Side chains at the interface of a helical minibinder and a Bacteroidales aspartyl protease

An exposed isoleucine, flanked by leucines on a helix, marks this site on an aspartyl protease from Bacteroidales. Nearby strands and loops add several charged side chains. All structures and binding effects described here were computed, and none was measured.

Target sequence: MKKYKILALISVLLLLSSCQSKKSEYDPYAIPNTPAKPKVSKSSFEISFKKTEGNLKTVHIKLNGTNGYDAIFDTGCSGMLISSLELIDLLKSKTLTQDDYLGETVSSIADGTVIKNDVYNIREITITDKNGQSHTLRDIKATVVDNPGAEILIGSSVIDNLAKKSYTVDLEKKVIRFQ

Starting binder, 94 residues: NKKKELKRFKKKLKKVLKKYKKKFEKGVNEDLINDFADDLYDAVDDKEMQAFAYRFIKYIRDKKEEGKLKNYEDFEEQMDEWLEEKLEELEEEE

Structure prediction before any mutation:
Amino acid sequence: MKKYKILALISVLLLLSSCQSKKSEYDPYAIPNTPAKPKVSKSSFEISFKKTEGNLKTVHIKLNGTNGYDAIFDTGCSGMLISSLELIDLLKSKTLTQDDYLGETVSSIADGTVIKNDVYNIREITITDKNGQSHTLRDIKATVVDNPGAEILIGSSVIDNLAKKSYTVDLEKKVIRFQ
Amino acid sequence: NKKKELKRFKKKLKKVLKKYKKKFEKGVNEDLINDFADDLYDAVDDKEMQAFAYRFIKYIRDKKEEGKLKNYEDFEEQMDEWLEEKLEELEEEE
């Protein structure tokens, strides 16, 4: 009898489905016709992405100053996911310890099975832009998925901390432009 | 296969545990469990054994919170129970 890993798929889908599609933001109260003075634009930066076989976008990140990882850029997800393998890498490098443990999340899948996932504080997430400049986020909560094949997923809480106003996905240049 | 990897993990796990025999005989506290976990993670070098190590340490922390780890003998008993359960799970998958 063939076995289907439906429960593993449902667990990943439930974690991912806790994410919502991000709405475009605009400021309806902005004064669009401000005359004469040029606005000093904020610094912006571009991060390159690659497409996976499933047309997801991946960006290269560093966790706690360690070796780099490819992570899925997912605006439909609210949080960050890592696998147990990334957690063990960070523990072995001593850049993460049990002091960073924040507890467990609890969820259930369609058959009522309860799933518990560890949550750790990631001290630093670093992304290098196209100009070689580093952008660092601190103290990001990451949920650990107990599947060594799971990919790193960065969602809206990470992405919104990189963008002050907006971000634009440029499909032709294959960059994400943060402003 | 996974059964062979579990047997390899068991060997590494028991080797690490032997280093803690005296320390655990006087009590099993969170600092000692953290030291044990660090040594175990350093001892495992492939993805399957790393996954076993993560799951085992999570199990051990749960047993500590339940008050079931007071000394070395308790730790060894819980380790043996976990290993038996995992072996049975792998046999059912075949």

In the starting model, binder Tyr41 and Gln50 both rested against that isoleucine, target Ile88. The binder's second helix carried Tyr41, and its third carried Gln50, Tyr54, Arg55 and Lys58. Each step made replacements in the parent sequence, the best design up to that point, and was compared with it.

Step 1, Y41W/Q50L, ranked far lower than the parent sequence. Binder Tyr41 had lain against target Ile88 and Leu91, and Gln50 against target Leu85 and Ile88. Both replacements looked suited to a nonpolar patch, yet the variant could not be placed reliably. The larger indole may have fitted badly, but its effect could not be separated from the leucine's.

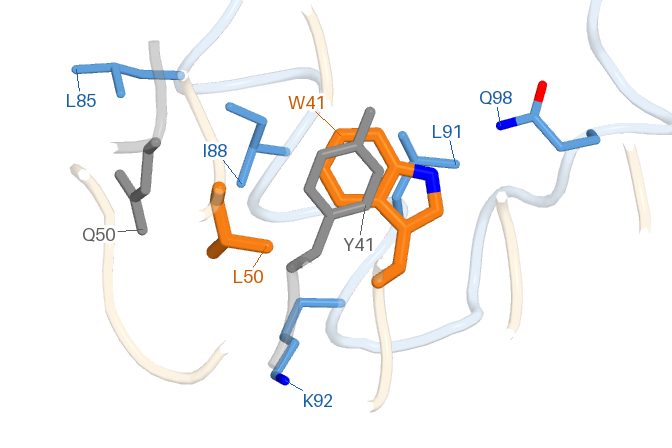
Y41W/Q50L beside target Leu85, Ile88 and Leu91, with old side chains in gray, new ones in orange and target residues in blue. Only one of the repeated predictions is pictured each time, with dashes for its possible hydrogen bonds; the text counts only contacts that most of the models share.

In step 2, K47L/E92Q was predicted to diminish binding. Leucine at binder position 47 touched target Leu85 just as lysine had, and binder position 92, on the fourth helix, made no lasting contact in either form. The contacts did not explain the decline.

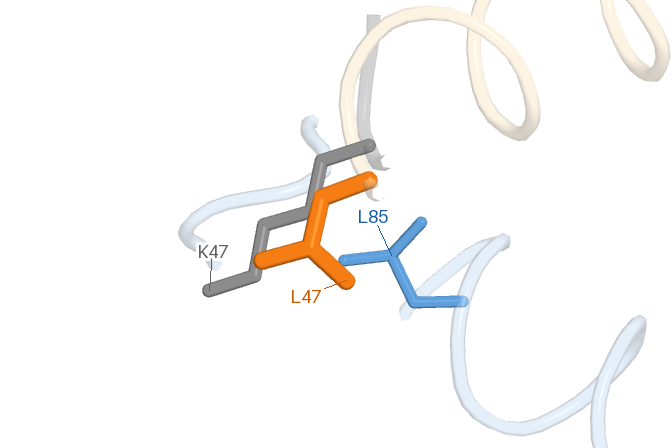
K47L next to target Leu85.

Y54V/R55M, in step 3, was greatly inferior by the score. Binder Tyr54 had fitted against target Ser84, Leu87, Val144 and Asp146 and hydrogen-bonded to Asp118, while binder Arg55 had formed a salt bridge with Asp146. Valine lacks the ring's reach and hydroxyl, and methionine has no charge. Either loss could explain why no dependable binding position emerged.

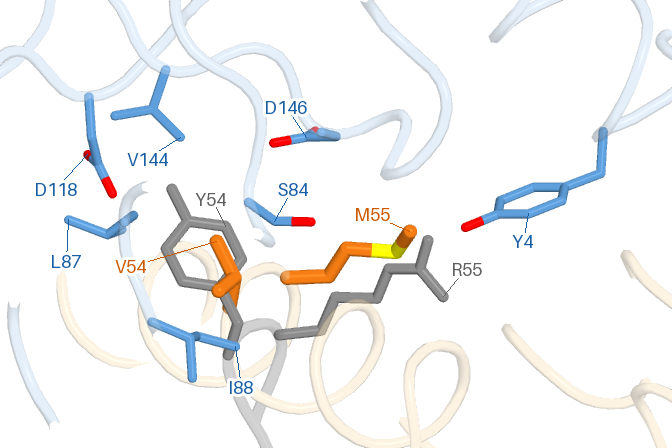
Y54V/R55M with target Ser84, Leu87, Asp118, Val144 and Asp146.

Step 4 introduced M49V/K58R, which was predicted to boost binding. At binder position 58, arginine kept lysine's salt bridges to target Glu104 and Asp118 and added a hydrogen bond to the backbone of target Lys116. Its broad guanidinium group can serve several acceptors at once, making it the likelier contributor, since position 49 stayed out of contact. Elsewhere, binder Asp45 paired with target Lys92, and Arg55 traded its packing and salt bridge with target Asp146 for a backbone hydrogen bond. Both replacements entered the parent sequence.

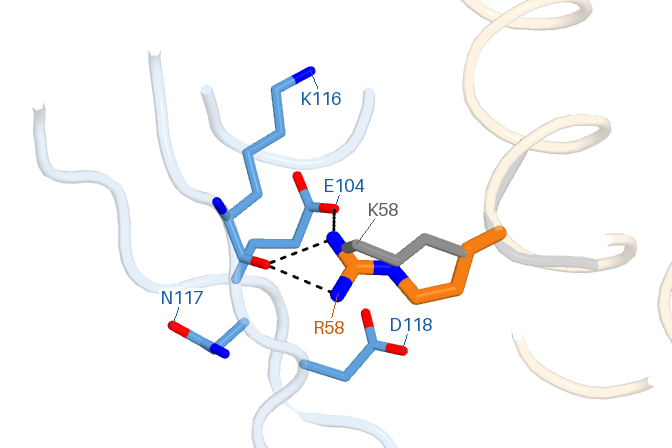
K58R among target Glu104, Lys116 and Asp118, with the old binder laid onto the new pose.

R55M/D62N ranked much lower in step 5. Methionine lost the hydrogen bond from binder Arg55 to the target Asp146 backbone, and binder Tyr54 also lost touch with that residue. Asparagine at 62 removed a negative charge near target Glu104 but only grazed it. Any relief from repulsion was apparently outweighed by the loosening around Asp146.

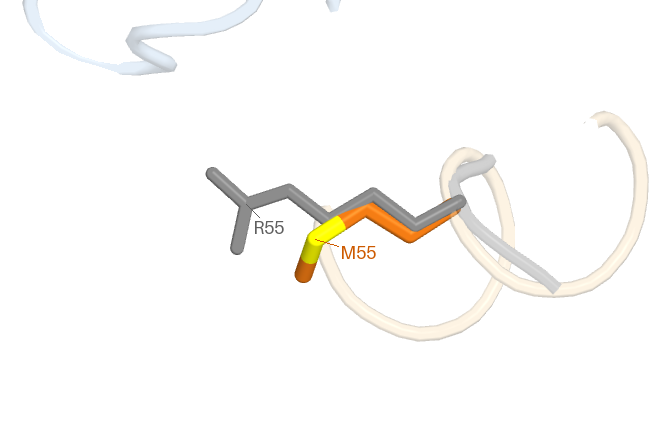
R55M with the old binder laid onto the new pose and no target residue near enough to draw.

Step 6, Q50L/R58I, was predicted to diminish binding sharply. Binder Gln50 had touched target Ile88, and Arg58 had linked target Glu104, Asp118 and the Lys116 backbone. Isoleucine can make none of those polar links, a plausible reason the model found no credible placement. However, Q50L had also been present in step 1 and may have shared the blame.

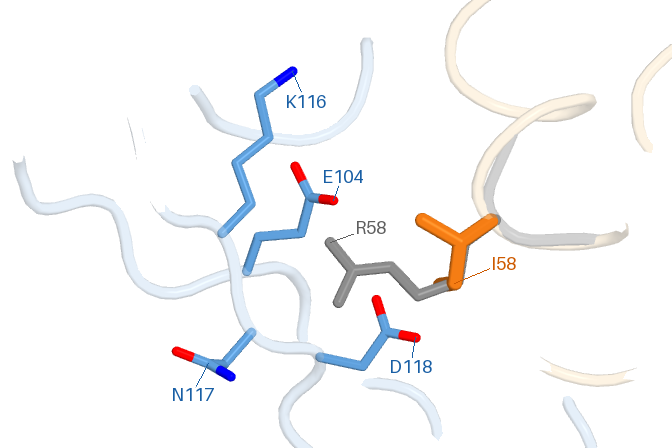
R58I near target Glu104, Lys116 and Asp118, with the variant laid onto the earlier pose.

With D38Y/Y54D, step 7 was far inferior by the score. Binder Asp38 had only brushed target Gln98, whereas Tyr54 had filled the space by target Leu87 and Val144. Aspartate at 54 removed the ring and would have brought negative charge toward target Asp118 and Asp146. That seemed the likelier cause of the uncertain complex that resulted.

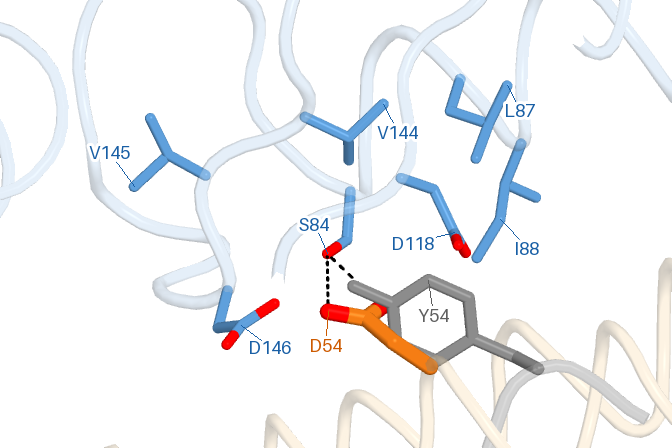
Y54D amid target Ser84, Leu87, Asp118, Val144 and Asp146.

Step 8 paired D38S/R55N and ranked lower. The binder shifted, and its Ser38 gained a hydrogen bond to target Lys94, but Asn55 scarcely reached target Asp146. Together with the methionine variants, this suggested that position 55 benefited from arginine's combination of length, charge and hydrogen-bond donors.

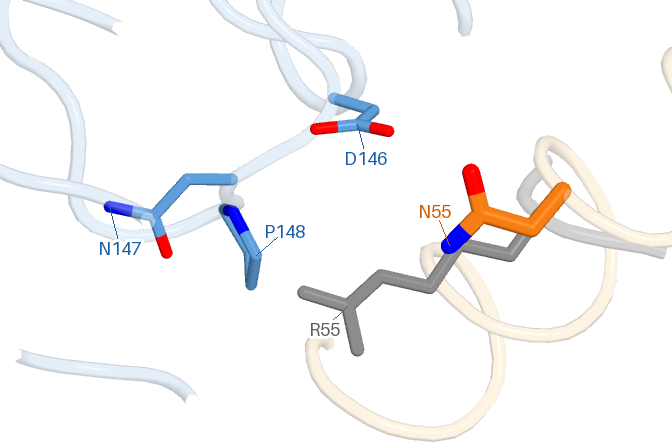
R55N beside target Asp146, Asn147 and Pro148.

In step 9, E30Y/Q50F was inferior by the score. Binder position 30 remained off the interface. Phe50 touched target Leu91 and Lys92 as well as Ile88, but the binder moved. Its Ala37 and Asp38 settled against target Gln98, while Tyr41 left target Ile88, Lys47 left Leu85, and Asp45 lost its bridge to Lys92. The ring seemed to win contacts at its neighbors' expense.

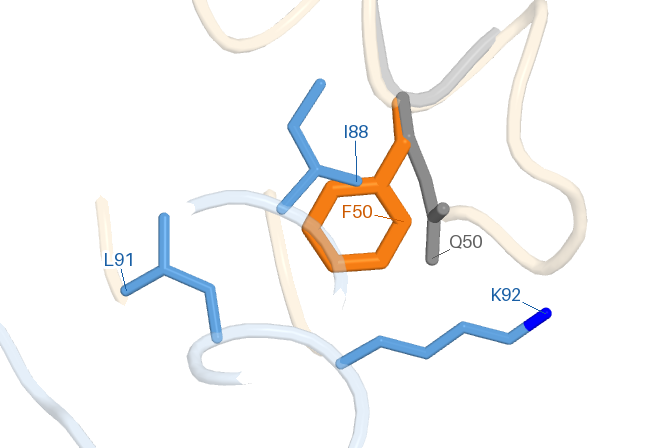
Q50F against target Ile88, Leu91 and Lys92, with the old binder laid onto the new pose.

Y54A/D62K, in step 10, was predicted to diminish binding severely. Lysine at binder position 62 could in principle have attracted target Glu104, but alanine gave up Tyr54's broad packing and its hydrogen bond to target Asp118. As with valine and aspartate at 54, no trustworthy pose remained, which pointed to the tyrosine as an anchor.

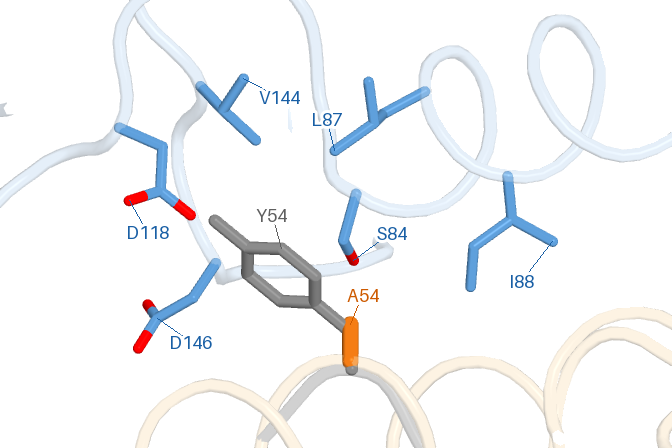
Y54A facing target Leu87, Asp118, Val144 and Asp146, with the variant laid onto the earlier pose.

Step 11, E30Y/V44D, ranked about level with the parent sequence, which was retained. Binder Val44, in a loop, had made a backbone hydrogen bond with target Lys92, and Asp44 kept no stable contact. That bond appeared dispensable. Tyr30 again made no steady contact, and its apparent harmlessness here implicated Phe50 in step 9.

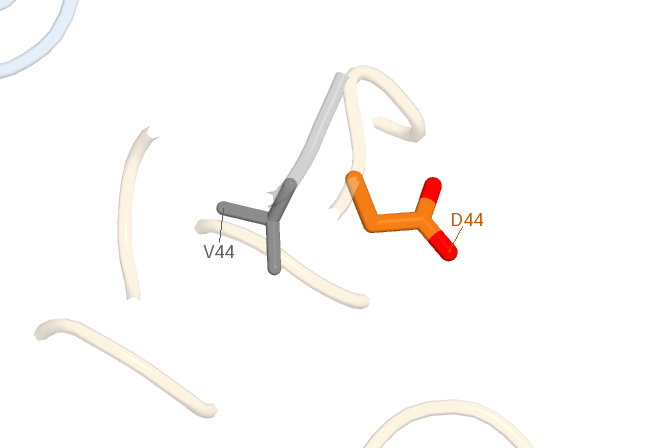
V44D, with no target residue close enough to be shown.

For step 12, Y41F/R58Q ranked far lower. Phenylalanine preserved the ring that had met target Ile88 and Leu91, dropping only the hydroxyl. Glutamine was shorter than binder Arg58 and lacked the charge to pair with target Glu104 and Asp118. The variant had no convincing placement, probably owing to the lost charge, although a role for the hydroxyl could not be excluded.

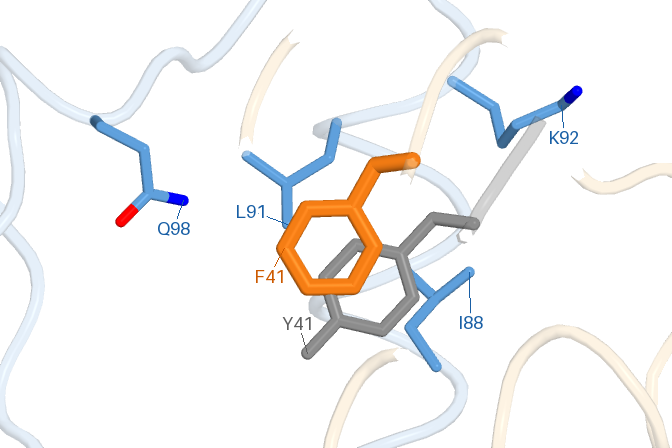
Y41F near target Ile88, Leu91, Lys92 and Gln98.

E30Y/Q50H was predicted to diminish binding greatly in step 13. Tyr30 stayed clear of the target and His50 still touched target Ile88, but the pose moved. Binder Ala37 and Asp38 met target Gln98, and Arg55 exchanged its backbone bond to Asp146 for a salt bridge. Binder Asp45 lost target Lys92, and Ala51 lost Pro148. A ring at 50 again seemed disruptive, though why histidine fared worse than phenylalanine was unclear.

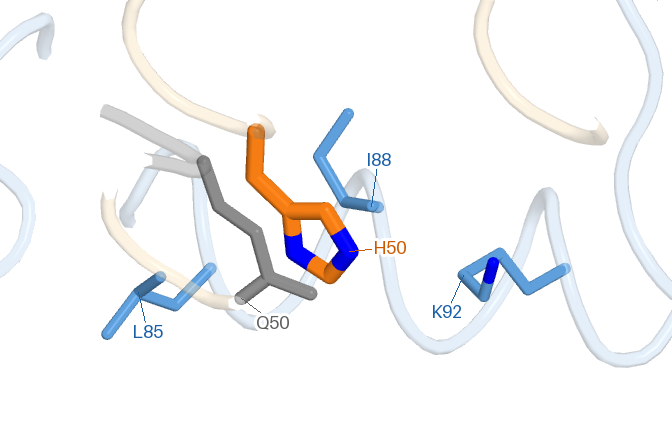
Q50H alongside target Leu85, Ile88 and Lys92.

Step 14, N34W/Q50E, was superior by the score. Binder Asn34 had touched only target Gln98, while tryptophan also reached target Tyr101 and Tyr120, giving its wide ring aromatic partners. Glu50 kept contact with target Ile88 and formed a salt bridge with Lys92, despite lying near Asp89. In addition, binder Asp31 hydrogen-bonded to target Gln98, Arg55 regained its bridge to Asp146, and Arg61 paired with Asp118. Both replacements were carried forward, their separate contributions unresolved.

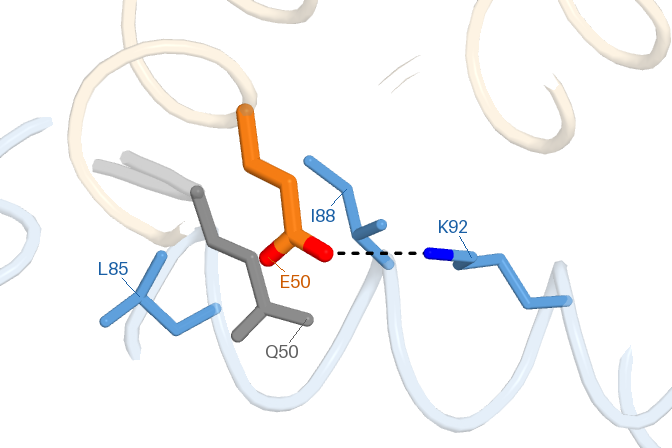
Q50E with target Leu85, Ile88 and Lys92.

In step 15, F24L/E30D left predicted binding essentially unchanged and was not adopted. Neither binder position, on the first and second helices respectively, held a contact with the target before or after. A new salt bridge between binder Arg61 and target Glu104 brought no evident benefit.

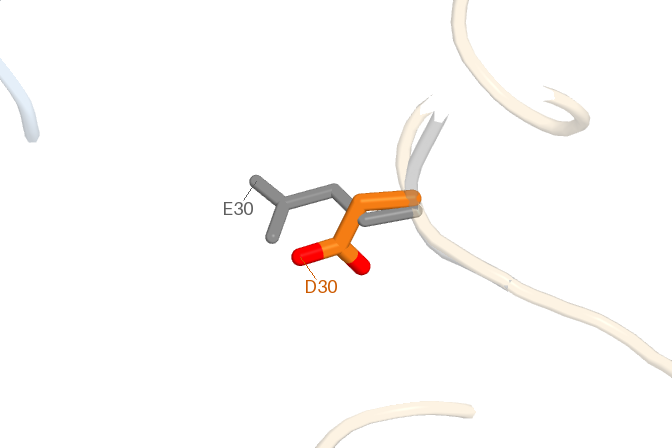
E30D, with no target residue within drawing distance.

W34Q/E85Q ranked much lower in step 16. Glutamine at binder position 34 lost both target tyrosines and only skimmed target Lys94 and Gln98. The binder shifted, breaking the links from its Asp31 to target Gln98, Tyr41 to Leu91, and Asp42 to Lys94. New contacts, including a bridge from binder Asp38 to target Lys94, did not compensate. Since binder position 85 lay off the interface, losing the tryptophan was the probable cause.

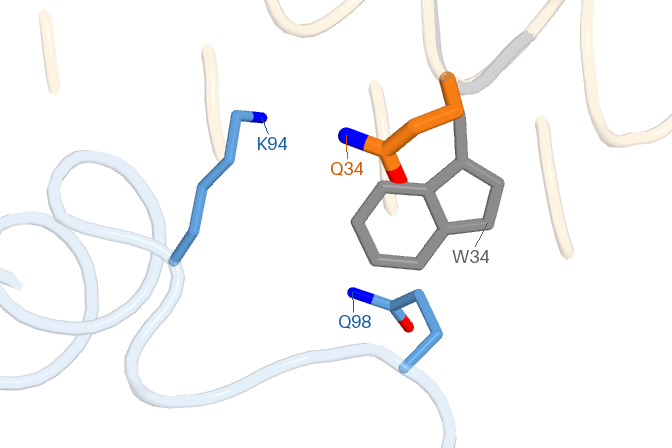
W34Q near target Lys94 and Gln98, with the old binder laid onto the new pose.

Step 17, E50S/E65I, was roughly equal by the score, and the parent sequence stood. Ser50 gave up the bridge to target Lys92 and made only faint contact with Leu85 and Ile88, but it also escaped repulsion from Asp89. Isoleucine at binder position 65 removed a like charge near target Glu104. These effects may have cancelled, or Glu50 may simply have contributed little.

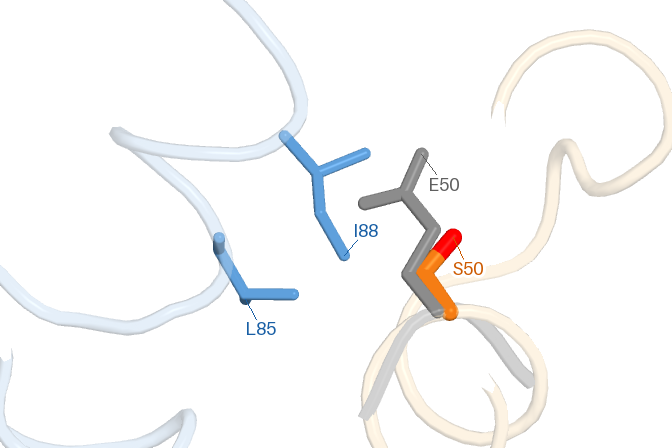
E50S beside target Leu85 and Ile88, with the old binder laid onto the new pose.

The best design was that of step 14, carrying N34W/M49V/Q50E/K58R. It ranked far higher than the starting binder, and its interface was predicted with confidence.

Final binder: NKKKELKRFKKKLKKVLKKYKKKFEKGVNEDLIWDFADDLYDAVDDKEVEAFAYRFIRYIRDKKEEGKLKNYEDFEEQMDEWLEEKLEELEEEE

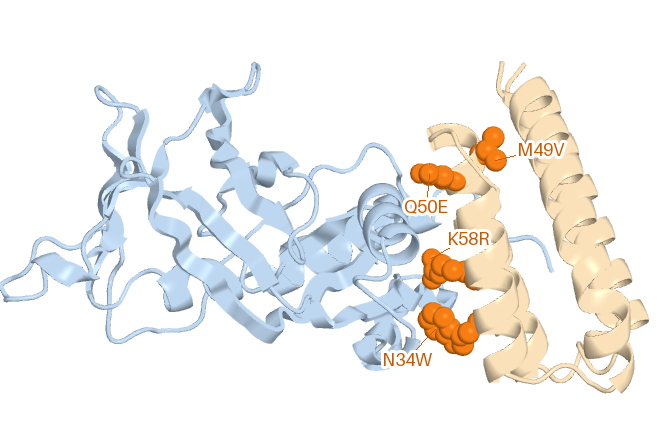
The final complex, with the target in pale blue, the binder in pale orange and side chains that differ from the start as orange spheres.

The predictions favored three areas of nonpolar contact: binder Trp34 against target Gln98, Tyr101 and Tyr120; binder Tyr41 against target Ile88 and Leu91; and binder Tyr54 against target Leu87 and Val144, with a hydrogen bond to Asp118. They also favored long, positive side chains along the target's acidic edge. In the final model, binder Arg55 engaged target Asp146 and Arg61 paired with Asp118, while Arg58 held the Lys116 backbone without its earlier salt bridges. Binder position 50 suited a polar side chain without a ring, such as glutamate, glutamine or serine.

Because replacements always came in pairs, these preferences remained inferences. The predictions argued against shrinking the aromatics at 34 and 54, altering Tyr41, neutralizing 55 or 58, and placing leucine or a ring at 50. Removing negative charge near target Glu104 showed no benefit in the combinations tried.